Scientist: The target is a bacterial conjugal transfer protein: MPVHLPPDLNQTRAVCIEAASARYQVPAALIRAVIRQENGCGKRGATNKNGTTDLGCMQINSSHLPWLRGYGITATLVQNDDCLNIQLGAYLLRRSLDAGPDFWRGVGGYNSGTYSAKKEAVNKHYRMQVWDHLVNIWQGR

The starting nanobody, numbered sequentially: EVQLVESGGGLVQTGDSLRLSCAASGSKVRLYLMAWFRQAPGKQRELVARVSDSGDIKYADFAKVRFTISRDTAKQTVYLQMSSLRPEDTAVYYCAVATRSSDYWGQGTQVTVSS

In silico complex, binder last:
């Protein structure tokens, strides 16, 4: 175990990550890498240029709140309940992986949305950063 | 379930070349990230090179000039061509791959470079 634990290795979050991985069939290491890339655990959301905010560990965009409210899920829960946040993030990541033209462009789509050639540079920036986190996780870091 | 078999390691002399192979077998799942790591005695495992299904390749600084990673998608095999080997390249070389749901590690192949 590393001396300084990354946010995905917090005991409560680690259990939630494994559960989300099993439920949505997303590799647990990839969920961990996205949590590290988003760096949102325990932090207040910031406002994006379009007026939305990104909430919690996996930086769930507030544009999802209308449909989440149908399930009784509030912005406060998404921001503060790590396990709920990670479940939602894993669900959205699964959808992005399925929508991408290949796996790693699907990873990039978690950040940049539906892939198109115009988005290649932004998509590549994000997926390469997630890739670096994944390698660190594989190394036990 | 994916099974990985590394091969191509051995004892060589300084300046020699080796080609490591990692063959993935098992279920018909696509491999989305393939990587080589190495671990020398008493040291931490370190990345050597990686390649993804999107065509991205990245090398560790020590490998940029002397090593080349490649893959054969049809055979589900990843290769590491090592040239100009030095004693400090002595290590167990591990293959790692990722599928959509899991990652897998090989058992390793020993590379020993004598002076």
């Amino acid at each position: 175990m590393p001396v300084h634990l990354p946010p995905d290795l917090n005991q409560t979050r680690a259990v939630c990550i494994e559960a989300a991985s099993a439920r949505y069939q997303v590799p647990a290491a990839l969920i961990r890498a996205v949590i590290r890339q988003e760096n949102g655990c325990g932090k207040r959301g910031a406002t994006n240029k379009n007026g939305t905010t990104d909430l919690g560990c996996m930086q769930i965009n507030s544009s999802h709140l209308p449909w989440l409210r149908g399930y009784g899920i509030t912005a406060t829960l998404v921001q503060n309940d790590d396990c709920l946040n990670i479940q939602l993030g894993a669900y959205l990541l699964r959808r992005s992986l399925d929508a991408g033209p290949d796996f790693w462009r699907g990873v990039g789509g978690y950040n940049s949305g539906t892939y198109s050639a115009k988005k290649e540079a932004v998509n590549k920036h994000y997926r390469m950063q997630v890739w670096d986190h994944l390698v660190n996780i594989w190394q036990g870091r | 379930e994916v099974q990985l078999v590394e091969s191509g390691g051995g004892l060589v002399q300084t300046g020699d070349s080796l080609r490591l192979s990692c063959a993935a077998s098992g279920s018909k799942v696509r491999l989305y990230l393939m990587a080589w790591f190495r671990q020398a005695p008493g040291k931490q495992r370190e990345l050597v090179a990686r390649v993804s299904d999107s065509g991205d390749i990245k090398y560790a600084d020590f490998a940029k000039v002397r090593f080349t990673i490649s893959r054969d998608t049809a055979k589900q095999t990843v290769y590491l061509q090592m040239s100009s080997l030095r004693p400090e390249d002595t290590a167990v070389y591990y293959c790692a791959v990722a599928t959509r749901s899991s990652d897998y590690w090989g058992q390793g192949t020993q590379v020993t470079v004598s002076s």

Colleague: All structures and outcomes here are computed, with each effect coming from a comparison of predicted interfaces rather than a measurement.

Scientist: The first round is S to W at position 102, in the binder's CDR3, where serine grazes target P27. Would binding suffer?

Colleague: Yes, it is predicted to suffer. The variant has no reliable pose, so poor accommodation of the large ring is only a guess.

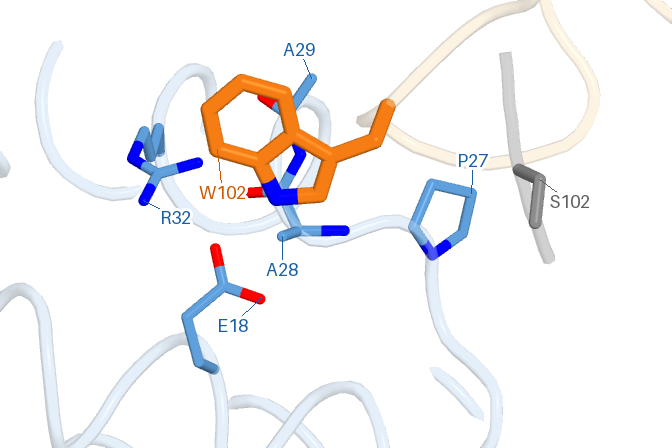
S to W at position 102, overlaid on the parent's pose near target P27, A28 and A29, with the old side chain gray, the new orange and target residues blue. These views use one predicted model apiece and draw its polar contacts as dashes; some don't hold up in repeat predictions, and the text doesn't count them.

Scientist: Binder R100, in CDR3, forms a salt bridge with target D98 but sits near the like-charged R94. Is R to Q at position 100 harmful or helpful?

Colleague: Roughly neutral in the prediction, so the parent stays. Losing both an attraction and a repulsion might even out, but the pose is uncertain.

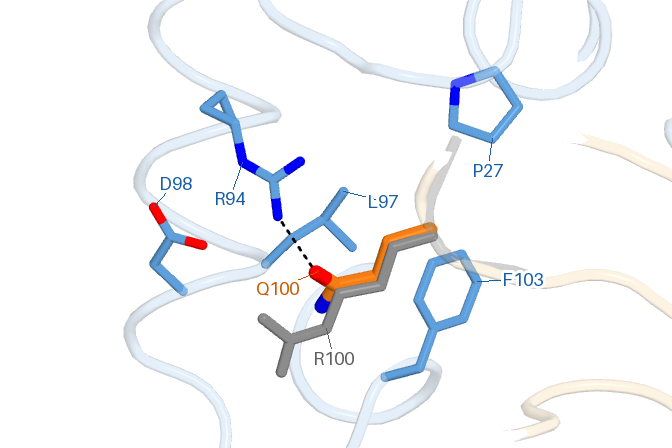
R to Q at position 100, with target R94 and D98.

Scientist: What is the expected outcome of A to I at position 98? This CDR3 alanine rests against target W138.

Colleague: Probably much improved binding, and this becomes the parent. Isoleucine keeps W138 and reaches target P27, F103 and L134, apparently filling a hydrophobic hollow that alanine leaves open.

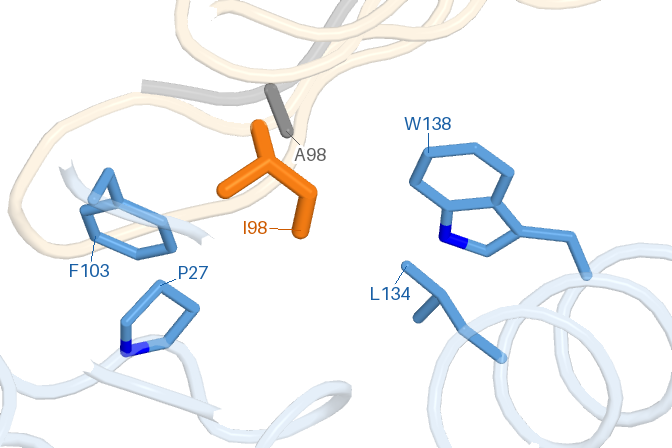
A to I at position 98, with target P27, F103, L134 and W138.

Scientist: If the parent acquires S to L at position 102, where serine still skims target P27, which way does binding move?

Colleague: Most likely far downward. Leucine also only brushes P27, so it seems to add greasy bulk without burying it.

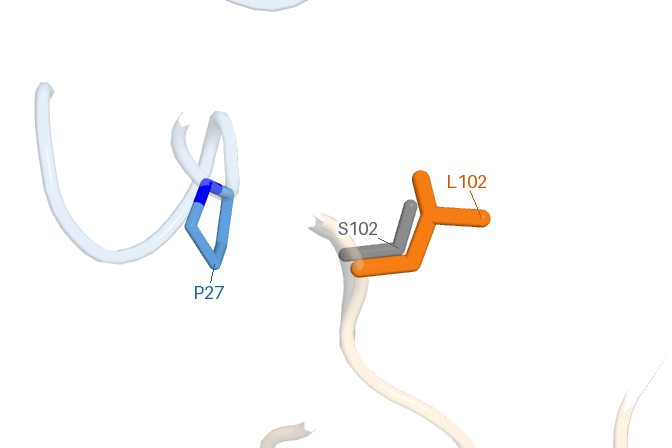
S to L at position 102, with target P27.

Scientist: Binder S54, in CDR2, makes a backbone hydrogen bond to target R105. How does S to D at position 54 alter the interaction?

Colleague: The predicted interaction is greatly diminished. Aspartate holds no lasting contact, and binder S52 loses target W104. An extra charge beside binder D53 and D56 may unsettle the loop.

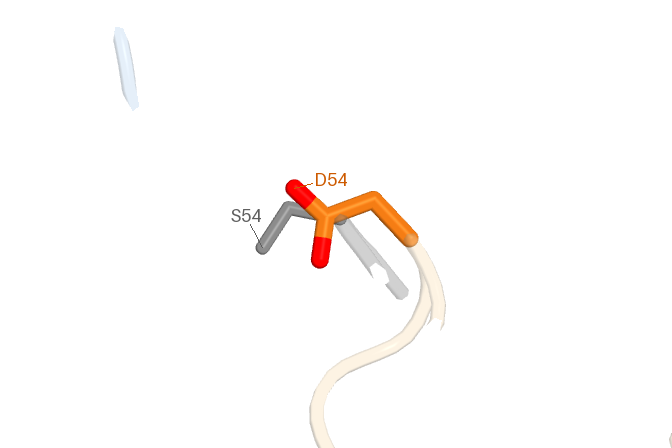
S to D at position 54, with the parent overlaid on the new pose.

Scientist: Binder D53 lies against target F103 and hydrogen-bonds to the backbone of F103 and W104, near the like-charged D102. Would ordering D to A at position 53 give me a better binder?

Colleague: No, a much worse one is expected. Alanine makes no stable contact, and binder S52 and S54 lose contacts too. A hydrogen-bonding side chain here probably anchors CDR2.

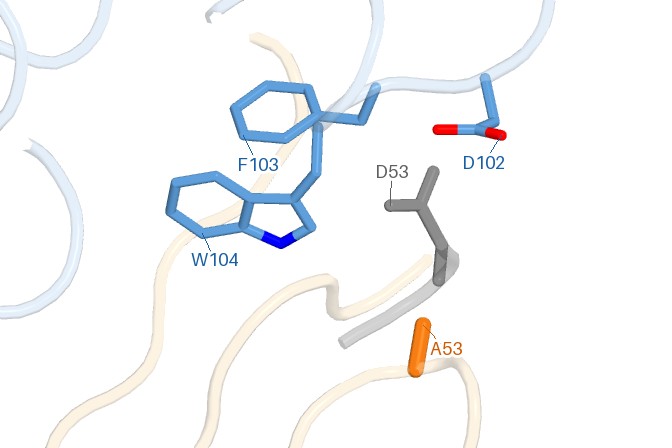
D to A at position 53, with target D102, F103 and W104.

Scientist: Binder R100 now also packs against target R94 and bonds to it through the backbone, while pairing with D98. Would R to K at position 100 hurt binding?

Colleague: Yes, predicted binding falls. Lysine retains only the backbone bond, so positive charge alone seems insufficient. Since glutamine looked neutral in an earlier parent, the lost salt bridge may not be the whole explanation.

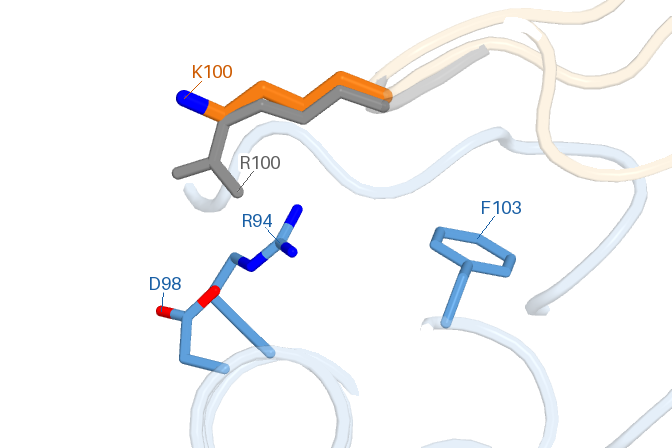
R to K at position 100, with target R94, D98 and F103.

Scientist: Is S to P at position 102 harmful or helpful, given serine's glancing contact with target P27?

Colleague: Very harmful, as modelled. Proline just brushes target L134 and W138, while binder Y32 and L33 lose contacts with W104. With tryptophan and leucine also faring worse, this position may need a small, polar residue.

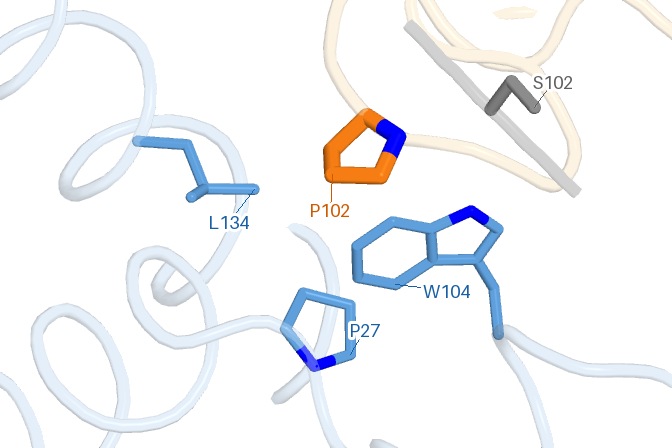
S to P at position 102, with the parent overlaid on the new pose near target P27, W104 and L134.

Scientist: Binder V97, in CDR3, has little contact with target W138. What should I expect from V to E at position 97?

Colleague: Probably much weaker binding. Glutamate is equally peripheral, but neighboring I98 loses target F103. Valine may help hold the loop in shape.

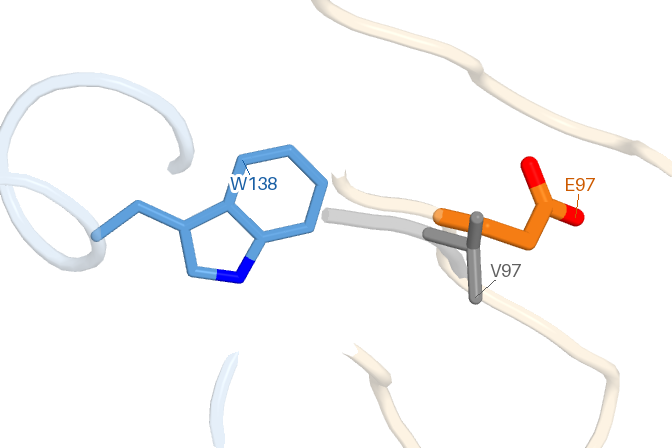
V to E at position 97, with target W138.

Scientist: This round, in CDR1, combines Y to L at position 32, L to F at position 33 and M to A at position 34. Y32 meets target F103 and bonds through its backbone to W104, L33 touches W104, W131 and W138, and M34 has no consistent contact. Where does binding go?

Colleague: Upward, most likely, and this is the new parent. L32 preserves tyrosine's contacts, F33 adds target L134, and A34 stays off the interface, while binder A35 now reaches W138. Fuller hydrophobic packing is a plausible cause, though no single replacement can take the credit.

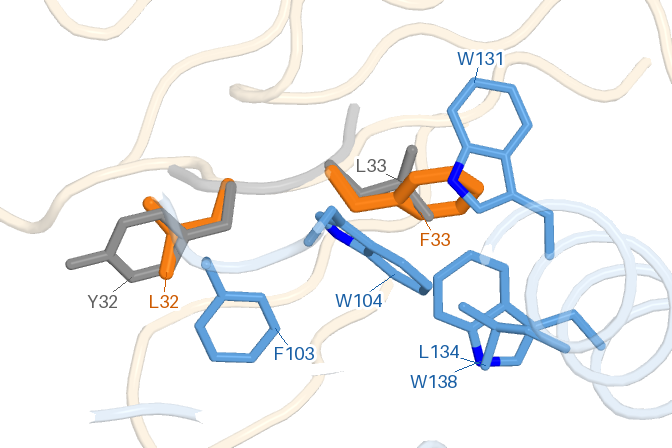
L to F at position 33 and Y to L at position 32, with target F103, W104, W131, L134 and W138.

Scientist: Take L to G at position 32, D to T at position 53 and R to E at position 100. Both L32 and D53 engage target F103 and W104, while R100 contacts R94 and D98. How does the interaction change?

Colleague: It is sharply diminished in the prediction. G32 and T53 keep only faint contacts. E100 gains a salt bridge with target R94 but sits near the like-charged D98. Losing the grip on F103 and W104 could explain it, but the three effects cannot be separated.

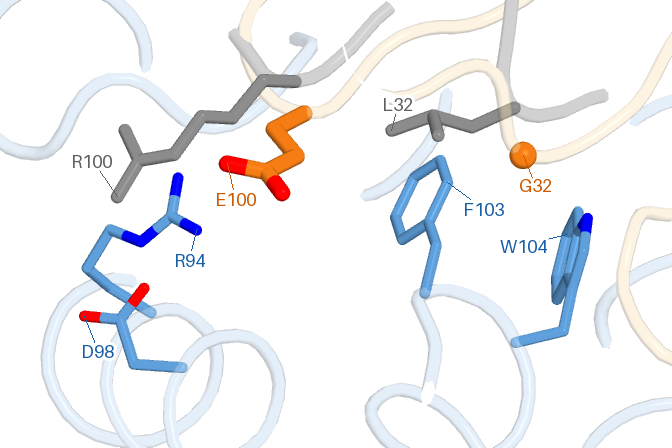
R to E at position 100 and L to G at position 32, with target R94, D98, F103 and W104.

Scientist: Binder D53 still bonds to the backbone of target F103 and W104, close to D102. Would D to S at position 53 be a better binder to order?

Colleague: Yes, it is predicted to be better, and it becomes the parent. Serine hydrogen-bonds to W104 without putting a negative charge beside D102. Binder L32 gains packing with W104 and F33 with V135, though D56 loses its salt bridge to target R127. A compact polar group seems to suit: alanine cannot make that bond, and branched threonine did not in the combined round.

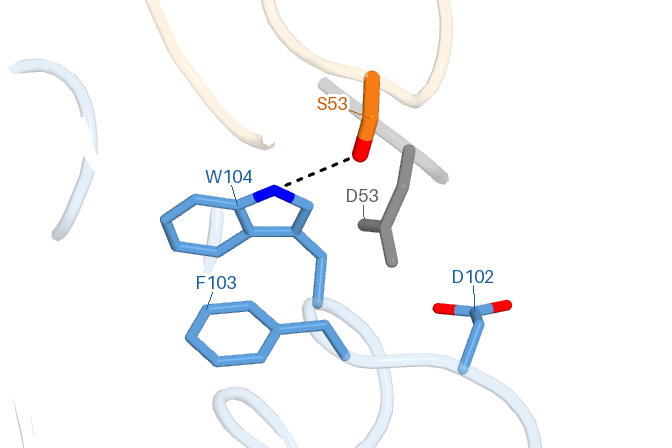
D to S at position 53, with target D102, F103 and W104.

Scientist: Binder L31, in CDR1, has no persistent target contact. Would L to F at position 31 cost any binding?

Colleague: No, predicted binding holds steady, and the parent is kept. Phenylalanine finds no partner either, which probably explains the indifference.

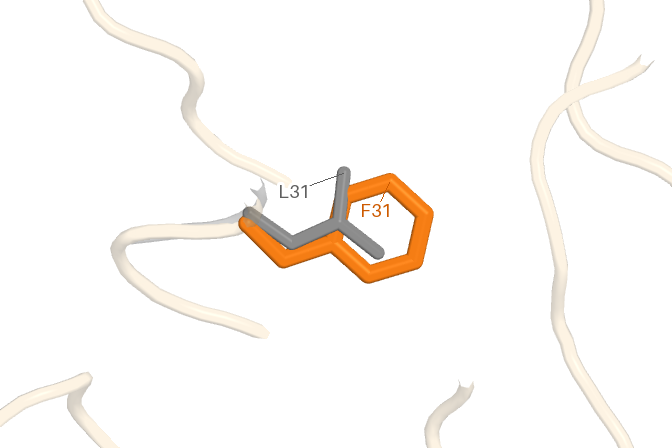
L to F at position 31.

Scientist: Consider S to R at position 54, A to M at position 96 and D to N at position 103. S54 skims target W104, A96 sits against W138, and binder D103 touches P27 and hydrogen-bonds to the backbone of A28 and A29. Harmful or helpful?

Colleague: Predicted to be very harmful, with no trustworthy pose. Crowding at W138 or weaker bonds to the target backbone are possible, but no individual replacement can be blamed.

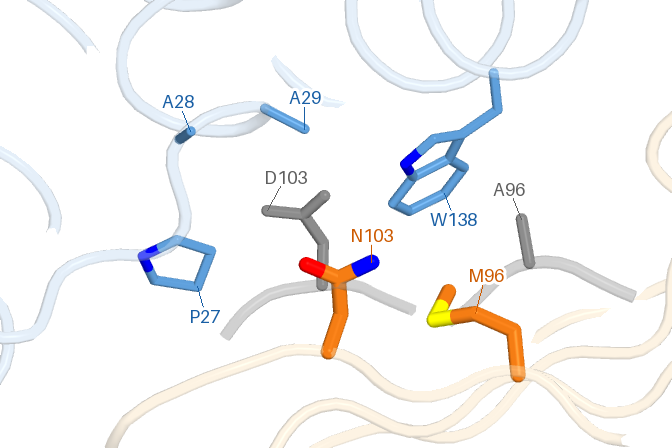
D to N at position 103 and A to M at position 96, with target P27, A28, A29 and W138.

Scientist: What is expected of T to I at position 99? This CDR3 threonine lightly touches target P27 and F103.

Colleague: Probably a large loss of binding. Isoleucine makes no steady contact, binder I98 loses target F103, and L32 loses its packing with W104. As with position 97, a neighbor of I98 may matter by positioning it.

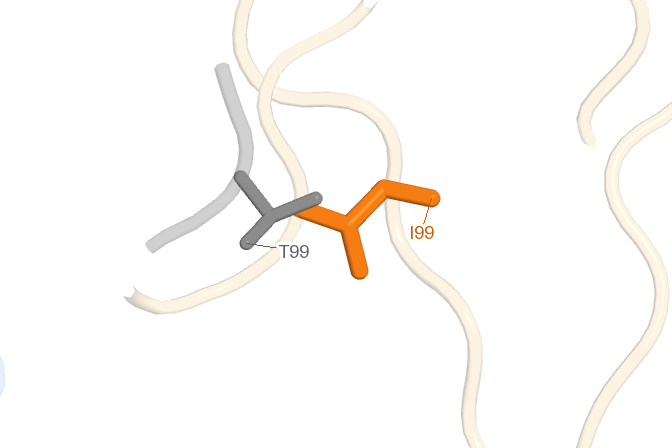
T to I at position 99.

Scientist: Binder R50, in CDR2, lies against target W131 and V135. With R to F at position 50, which direction does binding take?

Colleague: Probably neither; it stays about flat, so the parent stands. Phenylalanine covers the same two residues, suggesting that packing matters more here than charge.

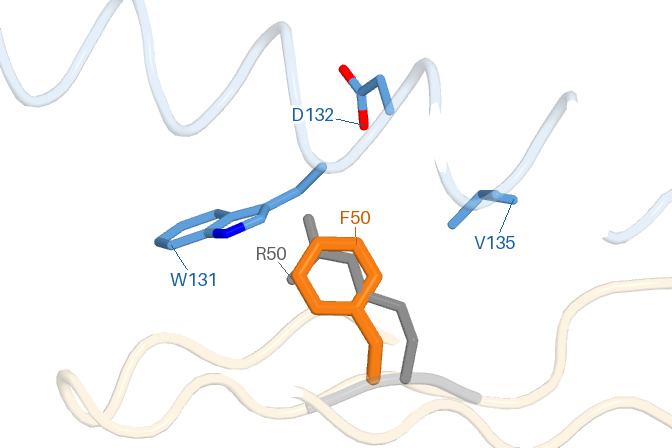
R to F at position 50, with target W131, D132 and V135.

Scientist: Which design is best overall?

Colleague: The one carrying Y to L at position 32, L to F at position 33, M to A at position 34, D to S at position 53 and A to I at position 98. It has a confidently modelled interface and is predicted to bind far better than the starting nanobody: EVQLVESGGGLVQTGDSLRLSCAASGSKVRLLFAAWFRQAPGKQRELVARVSSSGDIKYADFAKVRFTISRDTAKQTVYLQMSSLRPEDTAVYYCAVITRSSDYWGQGTQVTVSS

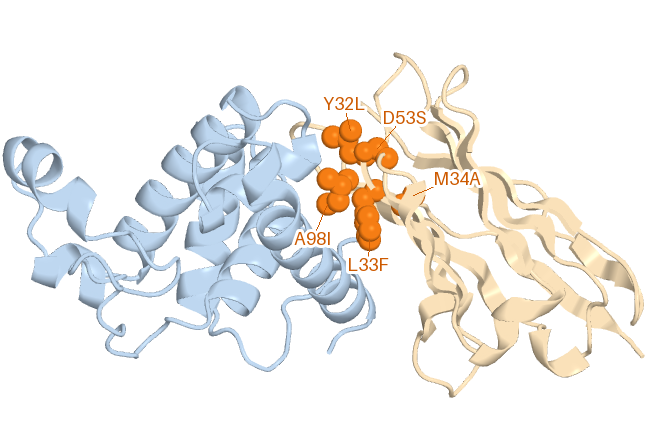
The final complex, with the target pale blue, the binder pale orange and side chains that differ from the start as orange spheres.

Scientist: What does this target want from a binder?

Colleague: The predictions favor hydrophobic coverage of target F103, W104, W131, L134, V135 and W138. Binder I98 supplies a branched side chain reaching from P27 to W138, and the improved CDR1 combination contributes L32 and aromatic F33. Framework F37, L47 and W105 extend the packing, and position 50 accepts arginine or phenylalanine.

Around that core, they favor a small, uncharged hydrogen-bonding residue at binder position 53. The best design also retains salt bridges from binder K58 to target D132 and binder R100 to target D98, plus binder D103's bonds to the backbone of A28 and A29.

In the binder, they argue against alanine at 53, aspartate at 54, glutamate at 97, isoleucine at 99, lysine at 100, and bulky hydrophobic residues or proline at 102. Added bulk appears to pay where it fills a hollow, while residues that scarcely meet the target may still be needed to hold the loops in place.